# Walking a Minibinder Across the Face of a Putative Ferric Reductase

The target is a putative ferric reductase from the bacterium Butyricimonas, and the sequence shown may be only one domain of it. Enzymes of this class reduce iron(III) to iron(II). The binder is a minibinder of 92 residues. Every structure and outcome below was computed, not measured, so real experiments could tell a different story, and whether any of these designs binds is unknown.

Target sequence: MITIEIRWKVSDKTPIELTKSFFKCNEWAPMKNKDNNGVFSFGCADNKYVDIHIDDRNGKNAYWAEKLIDALKKENDIASIHLISDTELMDMVEKELIEIDEERTLKSDPRRYIYIIK

Starting binder sequence: MYVVEYRDNILYVYDKDDDGEPVVEIELDEDFDPFEVYEKLREALYEKLDLSPEDVFFQVFFKNDKDEDEIKIYVVIREIDEPPVIPEEFLQ

Predicted structure:
């Protein structure tokens, strides 16, 4: 499973309005695409913090993470994006899309691989 | 945790630990998407449970199994500083 943690700059836009663009760019939608197999979740706190969880049982977690990151990078109102994974995402690191945060990864409990979006 | 059943364009929200009537019933638009589901669940449950948006992390989970015809929907509400909890139903 991967988690995309999004933090907003000072902005009048709601996290929900900005996250809708991800959904348009990412056709993984359990209610719209019957061929998808797995878990999708969307969580929000104080309209400032958004978590998106993806667990694609077809083994395409990295593919969906890349599509979401591409859509997120187009938004100017985002302060930071972190990618949190239960497994190493070495292909994305080799593509220079993400960079491991070693300090946060080693301190995480339960242990997770925490990445900074480049 | 809340279990959400969808039938006849209505979301029925049940408390998983309580064997009773729905906590709320929510009507959806005909062409709804996951964000409409999230927004309506959040609005109804924040009002019903008297939640403060500053204090809680409100999550909606959608589980689609290839072998099943229906999508399973769950709501998890936790304090903002607690670590995320993934329902055991998603680990299967």
């Amino acid at each position: 499973m991967i988690t995309i943690e999004i933090r907003w700059k000072v902005s009048d836009k709601t996290p929900i309005e900005l996250t809708k663009s991800f959904f348009k760019c990412n056709e993984w939608a359990p209610m719209k695409n019957k061929d998808n197999n797995g878990v999708f979740s969307f969580g929000c706190a104080d309209n400032k913090y958004v978590d998106i969880h993806i667990d694609d049982r077809n083994g395409k977690n990295a593919y969906w993470a890349e599509k979401l990151i591409d859509a997120l990078k187009k938004e100017n109102d985002i302060a930071s994006i972190h990618l949190i994974s239960d497994t190493e995402l070495m292909d994305m690191v080799e593509k220079e899309l993400i960079e491991i945060d070693e300090e946060r990864t080693l301190k995480s409990d339960p242990r997770r691989y925490i990445y900074i979006i480049k | 945790m809340y279990v959400v059943e969808y039938r006849d364009n209505i979301l029925y929200v049940y408390d998983k630990d309580d064997d009773g009537e729905p906590v709320v019933e929510i009507e959806l638009d005909e062409d709804f998407d996951p964000f409409e589901v999230y927004e309506k669940l959040r609005e109804a449950l924040y009002e019903k449970l008297d939640l403060s948006p500053e204090d809680v992390f409100f999550q909606v989970f959608f589980k689609n199994d290839k072998d099943e015809d229906e999508i399973k929907i769950y709501v998890v509400i936790r304090e903002i500083d607690e670590p995320p909890v993934i329902p055991e139903e998603f680990l299967q």

The site on the target combines a strand, a helix and a loop. The strand runs from V39 to A45, and its exposed groups are mostly greasy, with F40 and F42 prominent. Beside it, the helix offers I16, K20, F23 and K24. The loop around W28, A29, P30, M31 and K32 forms a further nonpolar patch with a positive charge at its edge. Acidic D46 and D51 sit at one end of the site, and basic R57 lies near V39.

The starting binder met this surface with two main elements. Its strand 4, residues 57 to 63, ran along the target strand, with backbone-to-backbone hydrogen bonds from F58, V60 and F62 to C44, F42 and F40. Its helix 1, including F35, Y38 and E39, lay over the target helix. Each step below edited the best design so far, called the incumbent, and an edit was carried forward only if the prediction improved.

## Step 1: V to F at position 37, Y to V at position 38, V to L at position 60

These three edits were made together on the starting binder, and predicted affinity decreased sharply. The starting binder stayed the incumbent. In it, helix residue Y38 rested against target I16 and F42, and its side chain hydrogen-bonded to the backbone of C44. V60, mid-strand, paired backbone to backbone with F42, while V37 had no steady target contact. The model could not place the edited binder with confidence, so no new contacts can be read. Valine has no hydroxyl with which to replace tyrosine's hydrogen bond, which may have contributed, but the three edits cannot be separated.

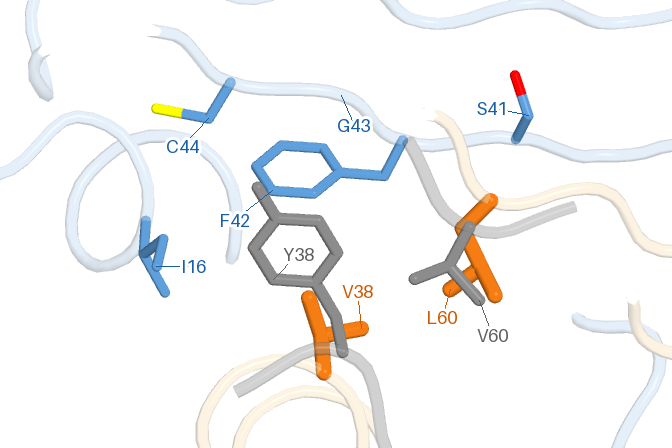
Close-up of Y to V at position 38 and V to L at position 60, laid onto the earlier design's pose, with the old side chains gray, the new ones orange, and target residues I16, S41, F42, G43 and C44 blue. The close-ups each come from a single predicted structure, whose polar contacts are dashed; the text follows the consensus of the predictions, so the two can differ.

## Step 2: E to I at position 39

With this single helix edit, predicted affinity was essentially unchanged, and the incumbent was kept. E39 had lain against target I16, and I39 did the same. Elsewhere, binder R42 gained a salt bridge with target D46, while Y38 lost its hydrogen bond to the C44 backbone and F62 lost its contact with F40. The likely reading is that isoleucine, a nonpolar residue, suited I16 well enough to stand in for glutamate, with small gains and losses nearby roughly cancelling.

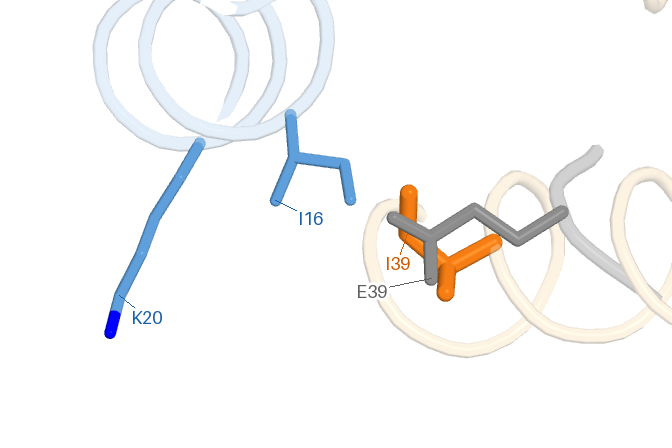
Close-up of E to I at position 39, with target residues I16 and K20 drawn.

## Step 3: Y to L at position 38, F to M at position 61, F to D at position 62

Predicted affinity dropped by a large margin when these edits were combined, so none was carried forward. In the incumbent, Y38 made the contacts described in step 1. On strand 4, F61 covered target S41 and H53, and F62 sat against P30, M31 and F40 while pairing through its backbone with F40. No trustworthy placement came out for the edited binder. Aspartate at 62 would put a negative charge against a greasy patch, a plausible cause of trouble, though the other two edits could share the blame.

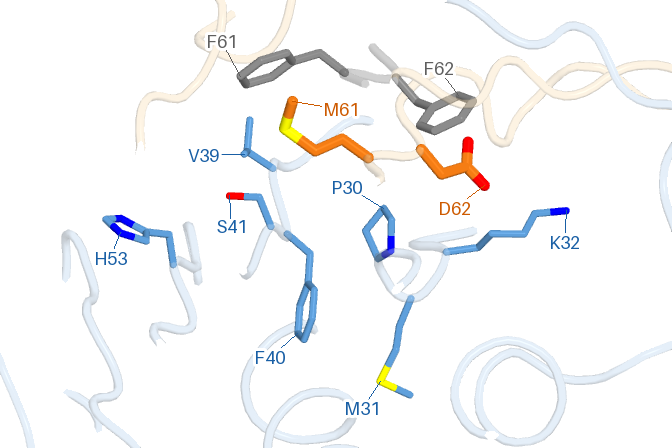
Close-up of F to D at position 62 and F to M at position 61, with target residues P30, M31, K32, V39, F40, S41 and H53 drawn.

## Step 4: V to S at position 60

This lone edit in the middle of strand 4 brought a large decrease in predicted affinity, and the incumbent stood. V60's only listed contact was its backbone pairing with target F42, which serine could in principle also make. The contacts therefore do not explain the loss, and the edited binder had no reliable pose to inspect. One tentative inference is that the smaller, polar side chain disturbed the binder itself and not a direct contact.

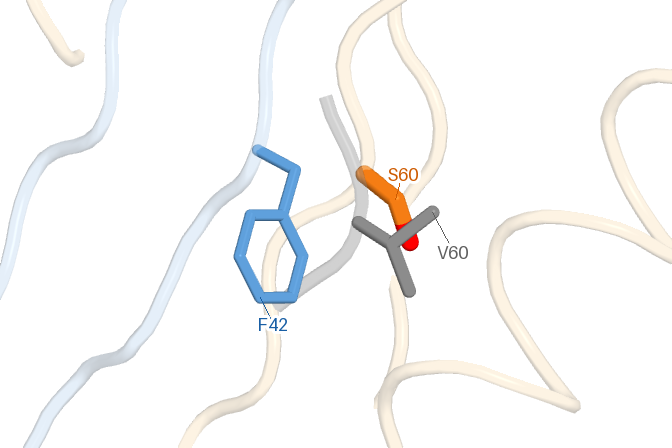
Close-up of V to S at position 60, with target residue F42 drawn.

## Step 5: P to V at position 34

Predicted affinity increased with this edit at helix 1, and the design carrying V34 became the incumbent. P34 had touched target F23 and M31; V34 leaned on P30 instead. Other contacts appeared at a distance: the backbone of V60 hydrogen-bonded to S41, N64 settled against N36, and I73 reached M31. Position 34 itself did not gain contacts, so the benefit may have come from these neighbors, but the contacts alone do not settle the cause.

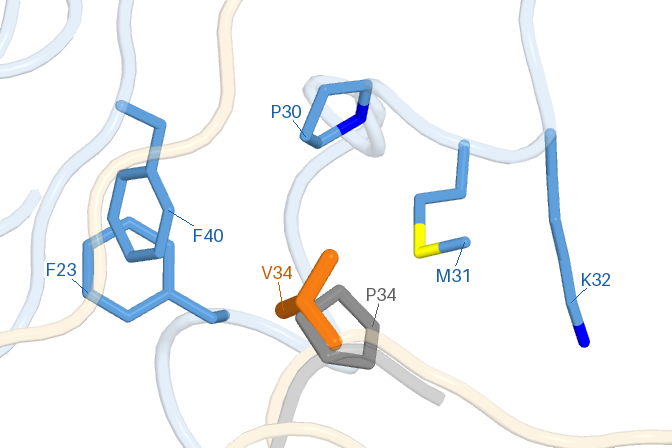
Close-up of P to V at position 34, with target residues F23, P30, M31, K32 and F40 drawn.

## Step 6: N to L at position 64

Changing this loop residue made predicted affinity fall heavily, and the V34 design remained the incumbent. There, the side chain of N64 hydrogen-bonded to the backbones of target N33 and N36, and its backbone paired with that of G38. L64 lost all of these and lay against N37 and R57 as the whole binder shifted. Leucine's side chain cannot form hydrogen bonds, and its new contacts apparently did not make up for the lost anchoring.

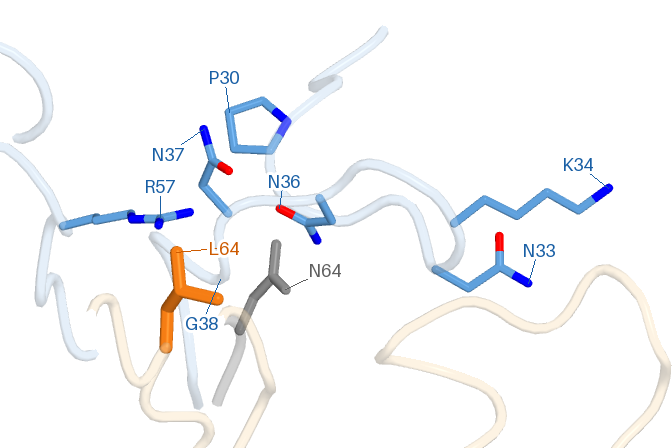
Close-up of N to L at position 64, with target residues P30, N33, K34, N36, N37, G38 and R57 drawn.

## Step 7: D to R at position 33, F to R at position 61, I to Y at position 71

The combination lowered predicted affinity greatly and was set aside. In the incumbent, D33 made only slight contact with target K32, F61 covered S41 and H53, and loop residue I71 sat against P30 and M31. The model gave no dependable arrangement for the edited binder. Arginine at 33 would bring a positive charge near the positive K32, which is one possible cost, but the share of each edit is unknown.

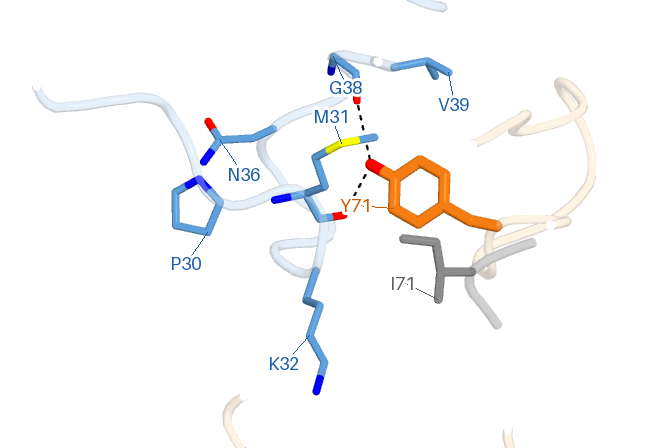
Close-up of I to Y at position 71, with target residues P30, M31, K32, N36, G38 and V39 drawn.

## Step 8: Y to F at position 6, F to D at position 58, I to K at position 80

Together these edits cut predicted affinity severely, and the incumbent was unchanged. Much of the local picture survived: F6 still touched target M31, as Y6 had, and D58 kept the backbone pairing with C44. K80 exchanged a nonpolar contact with A45 for a salt bridge with D46. However, Y38 lost its hydrogen bond to the C44 backbone, and V34 lost P30. The new salt bridge evidently did not rescue the design. Replacing a large aromatic with a charge at 58 may have been costly, but no single edit can be blamed.

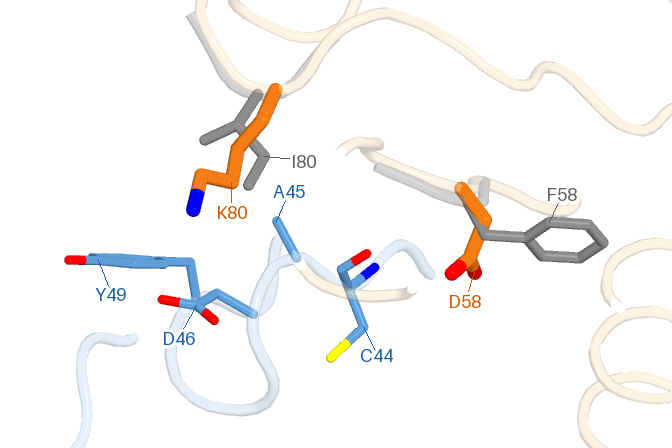
Close-up of F to D at position 58 and I to K at position 80, with target residues C44, A45, D46 and Y49 drawn.

## Step 9: F to S at position 57

Here one edit at the start of strand 4 produced a large decrease in predicted affinity, so F57 stayed. In the incumbent, that phenylalanine spread over target G43, C44, A45, Y49, V50 and D51. S57 kept only marginal contact with C44 and A45, and binder R78 also lost its salt bridge with D51. Serine is probably too small and too polar to fill the space phenylalanine had occupied.

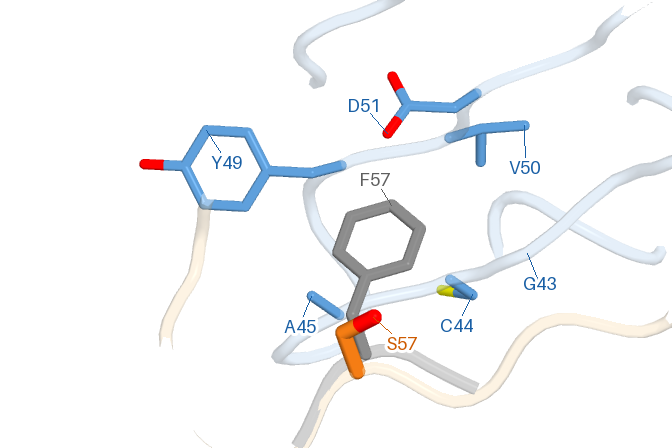
Close-up of F to S at position 57, with target residues G43, C44, A45, Y49, V50 and D51 drawn.

## Step 10: F to N at position 35

Predicted affinity decreased after this helix 1 edit, though less drastically than in step 9, and the incumbent held. F35 had lain across target T19, K20 and F23; N35 kept only F23. Y38 picked up C44 and I80 picked up Y49, while F61 lost H53 and V60 lost its backbone hydrogen bond to S41. A smaller, polar side chain likely made a poorer partner for this part of the target helix.

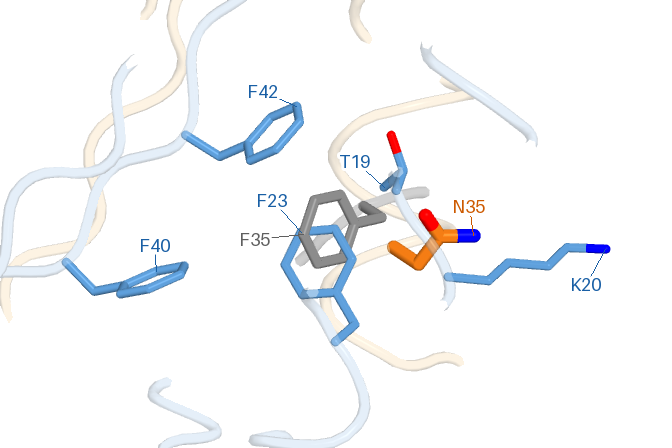
Close-up of F to N at position 35, with target residues T19, K20, F23, F40 and F42 drawn.

## Step 11: F to M at position 62

This strand 4 edit, made alone, sent predicted affinity down by a large amount and was not kept. F62 had contacted target P30, M31 and F40. M62 held on to M31 and to the backbone pairing with F40, but its side chain lost P30 and F40, and the binder shifted its pose. Since methionine is also nonpolar, greasiness alone seems not to have been enough; the aromatic ring may matter here.

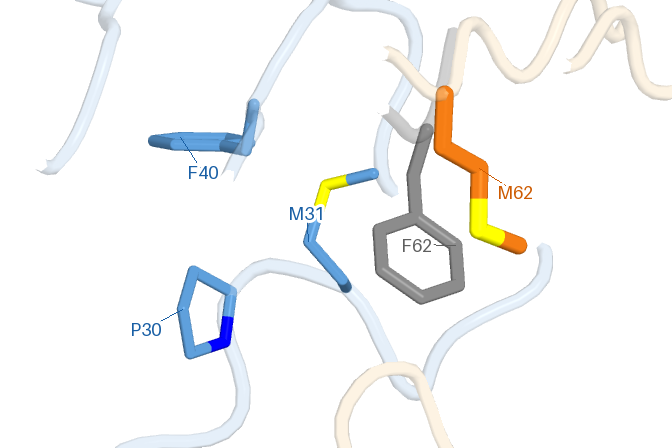
Close-up of F to M at position 62, with target residues P30, M31 and F40 drawn.

## Step 12: F to W at position 32

For this loop edit, predicted affinity came out about level, and the incumbent kept its F32. Both residues used their backbone to hydrogen-bond to target K32. The side chain's contact moved from M31 to K32, while neighboring V34 gained M31. One large aromatic had replaced another, which probably explains why so little changed.

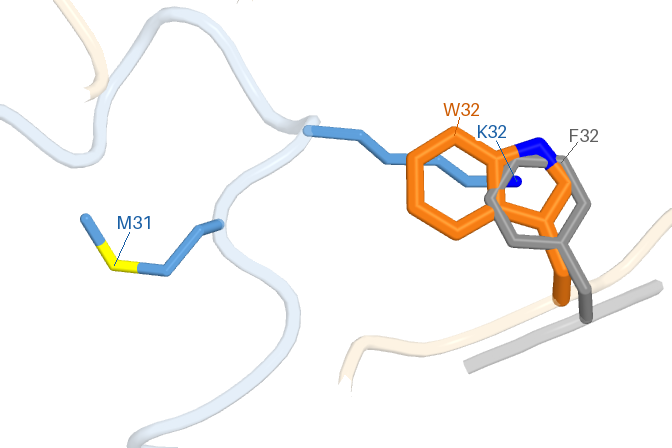
Close-up of F to W at position 32, with target residues M31 and K32 drawn.

## Step 13: N to I at position 64

Isoleucine at this loop position caused a steep decrease in predicted affinity, and N64 was retained. The hydrogen bonds to the backbones of target N33 and N36 vanished, as did the backbone pairing with G38. I64 only grazed N36, N37 and G38, and the pose moved. As with leucine in step 6, an aliphatic side chain could not replace the polar contacts, and it found little else in exchange.

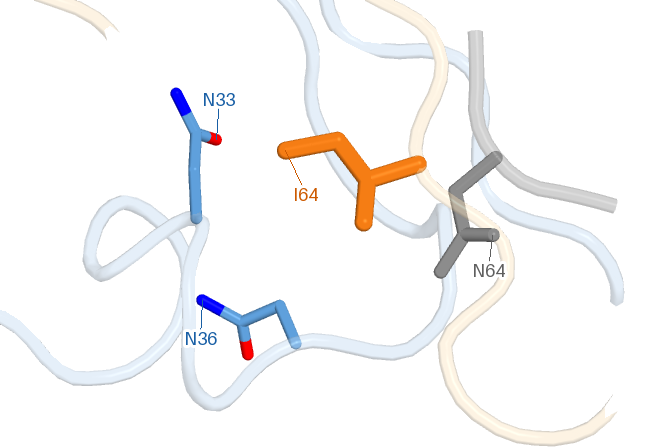
Close-up of N to I at position 64, the old binder laid onto the new pose, with target residues N33 and N36 drawn.

## Step 14: Y to H at position 38, N to F at position 64, V to A at position 75

Making these three edits at once reduced predicted affinity drastically, and the incumbent survived again. It had Y38 against target F42 with a side-chain hydrogen bond to the C44 backbone, and N64 bonded to N33, N36 and G38. V75, on strand 5, had no steady target contact. The edited binder could not be placed confidently, so the contacts do not show which edit did the damage.

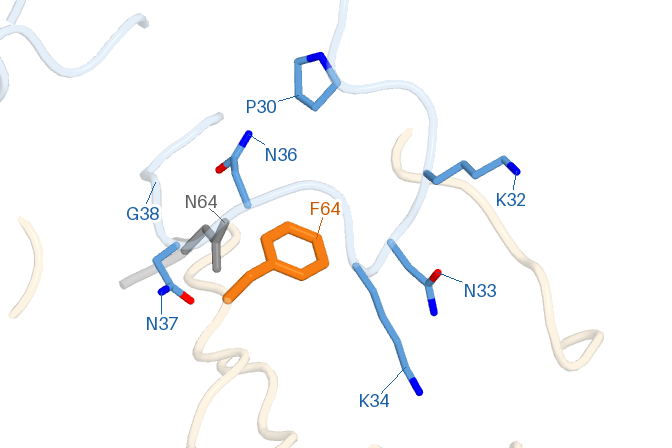
Close-up of N to F at position 64, with target residues P30, K32, N33, K34, N36, N37 and G38 drawn.

## Step 15: I to W at position 71

Predicted affinity hardly moved with this loop edit, and I71 was kept. I71 had touched target P30 and M31; W71 added W28 and N36. D65 also gained a salt bridge with R57, but N64 lost its hydrogen bond to the N33 backbone. The larger side chain reached more of the target without a predicted benefit, perhaps because the loss at N64 offset it.

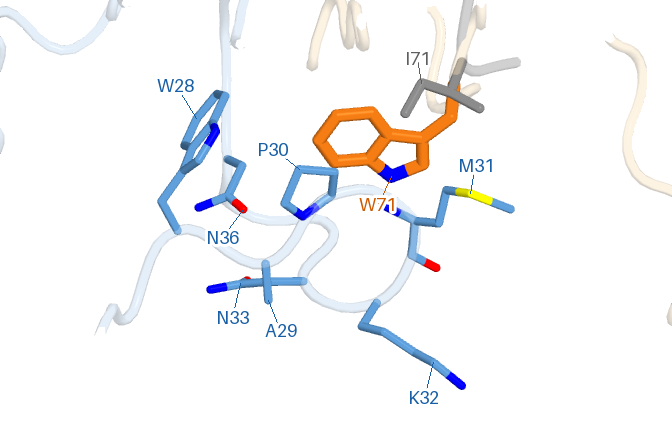
Close-up of I to W at position 71, with target residues W28, A29, P30, M31, K32, N33 and N36 drawn.

## Step 16: F to W at position 61

Predicted affinity increased with this strand 4 edit, and the design with both V34 and W61 became the incumbent. F61 had covered target S41 and H53. W61 kept both and added M1 and V39. N64 also gained a hydrogen bond to the P30 backbone, and D65 a salt bridge with R57. The larger aromatic probably helped by covering more nonpolar surface.

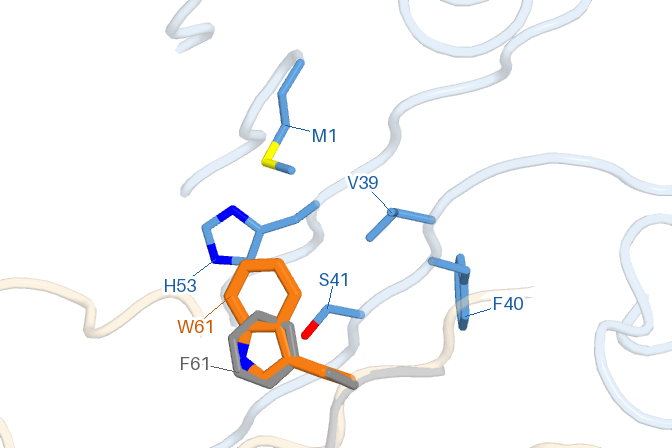
Close-up of F to W at position 61, with target residues M1, V39, F40, S41 and H53 drawn.

## Step 17: E to D at position 39, N to F at position 64, D to P at position 65

Applied together to the W61 design, these edits gave a further increase in predicted affinity, and all three were carried forward. E39 had made only faint contact with target I16, whereas D39 formed a salt bridge with K20. F64 gave up asparagine's side-chain hydrogen bonds but lay against M31, N36 and G38, kept the backbone pairing with G38, and added a backbone hydrogen bond to R57. P65 lost the salt bridge D65 had made with R57. Nearby, D33 gained a salt bridge with K24. Opposite charges at 39 and wider aromatic contact at 64 may both have helped, but the edits were not tested apart.

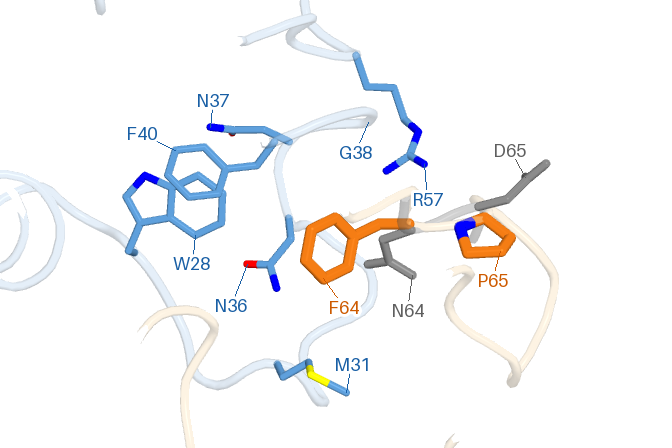
Close-up of N to F at position 64 and D to P at position 65, with target residues W28, M31, N36, N37, G38, F40 and R57 drawn.

## The best design

The design from step 17 was the overall best, with predicted affinity far above that of the starting binder. It carried V34, D39, W61, F64 and P65.

Final binder sequence: MYVVEYRDNILYVYDKDDDGEPVVEIELDEDFDVFEVYDKLREALYEKLDLSPEDVFFQVWFKFPKDEDEIKIYVVIREIDEPPVIPEEFLQ

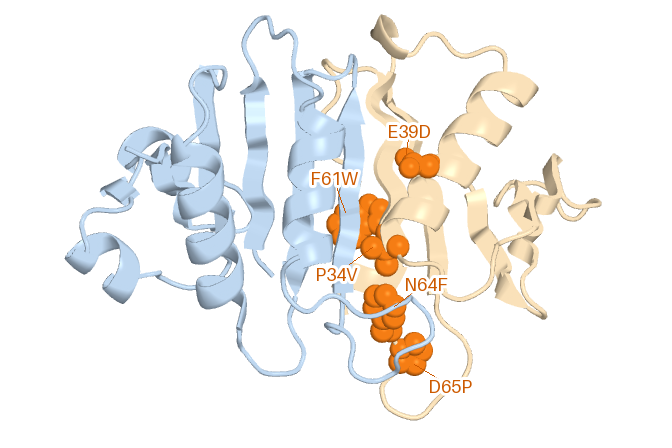
The whole final complex, with the target pale blue, the binder pale orange, and the side chains that differ from the start shown as orange spheres.

## What this target wants from a binder

The predictions favor a strand laid along target residues F40 to C44, carrying large aromatics. At 57, phenylalanine fills the area around G43 to A45 and Y49 to D51, and serine alone was far worse. At 62, phenylalanine meets F40, and even methionine was a poor substitute. At 61, tryptophan outdid phenylalanine by reaching M1 and V39 as well as S41 and H53. Valine is favored at 60, where serine failed for reasons the contacts do not show.

On helix 1, the predictions favor phenylalanine at 35 against the target helix, and valine over proline at 34. Tyrosine at 38 combines contact with F42 and a hydrogen bond to the C44 backbone. Valine, leucine and histidine there all appeared in much weaker designs, but always alongside other edits. Acidic residues at 33 and 39 can pair with K24 and K20; that pairing arrived within a successful group, so its own worth is unproven.

Position 64 needs the most care. Asparagine anchors the loop through hydrogen bonds, and leucine and isoleucine each lost that anchoring along with the pairing to G38. Phenylalanine belonged to one failed group and one successful one, so it looks workable in the right surroundings, not reliably better. Positions 32 and 71 tolerated tryptophan without gaining from it.

What the predictions advise against is shrinking the central aromatics or trading them for polar groups. Charge placed in the greasy strand also looks risky, though it was tried only in combination. Nor is a new salt bridge or a wider contact a guarantee: each appeared in a design that did not improve.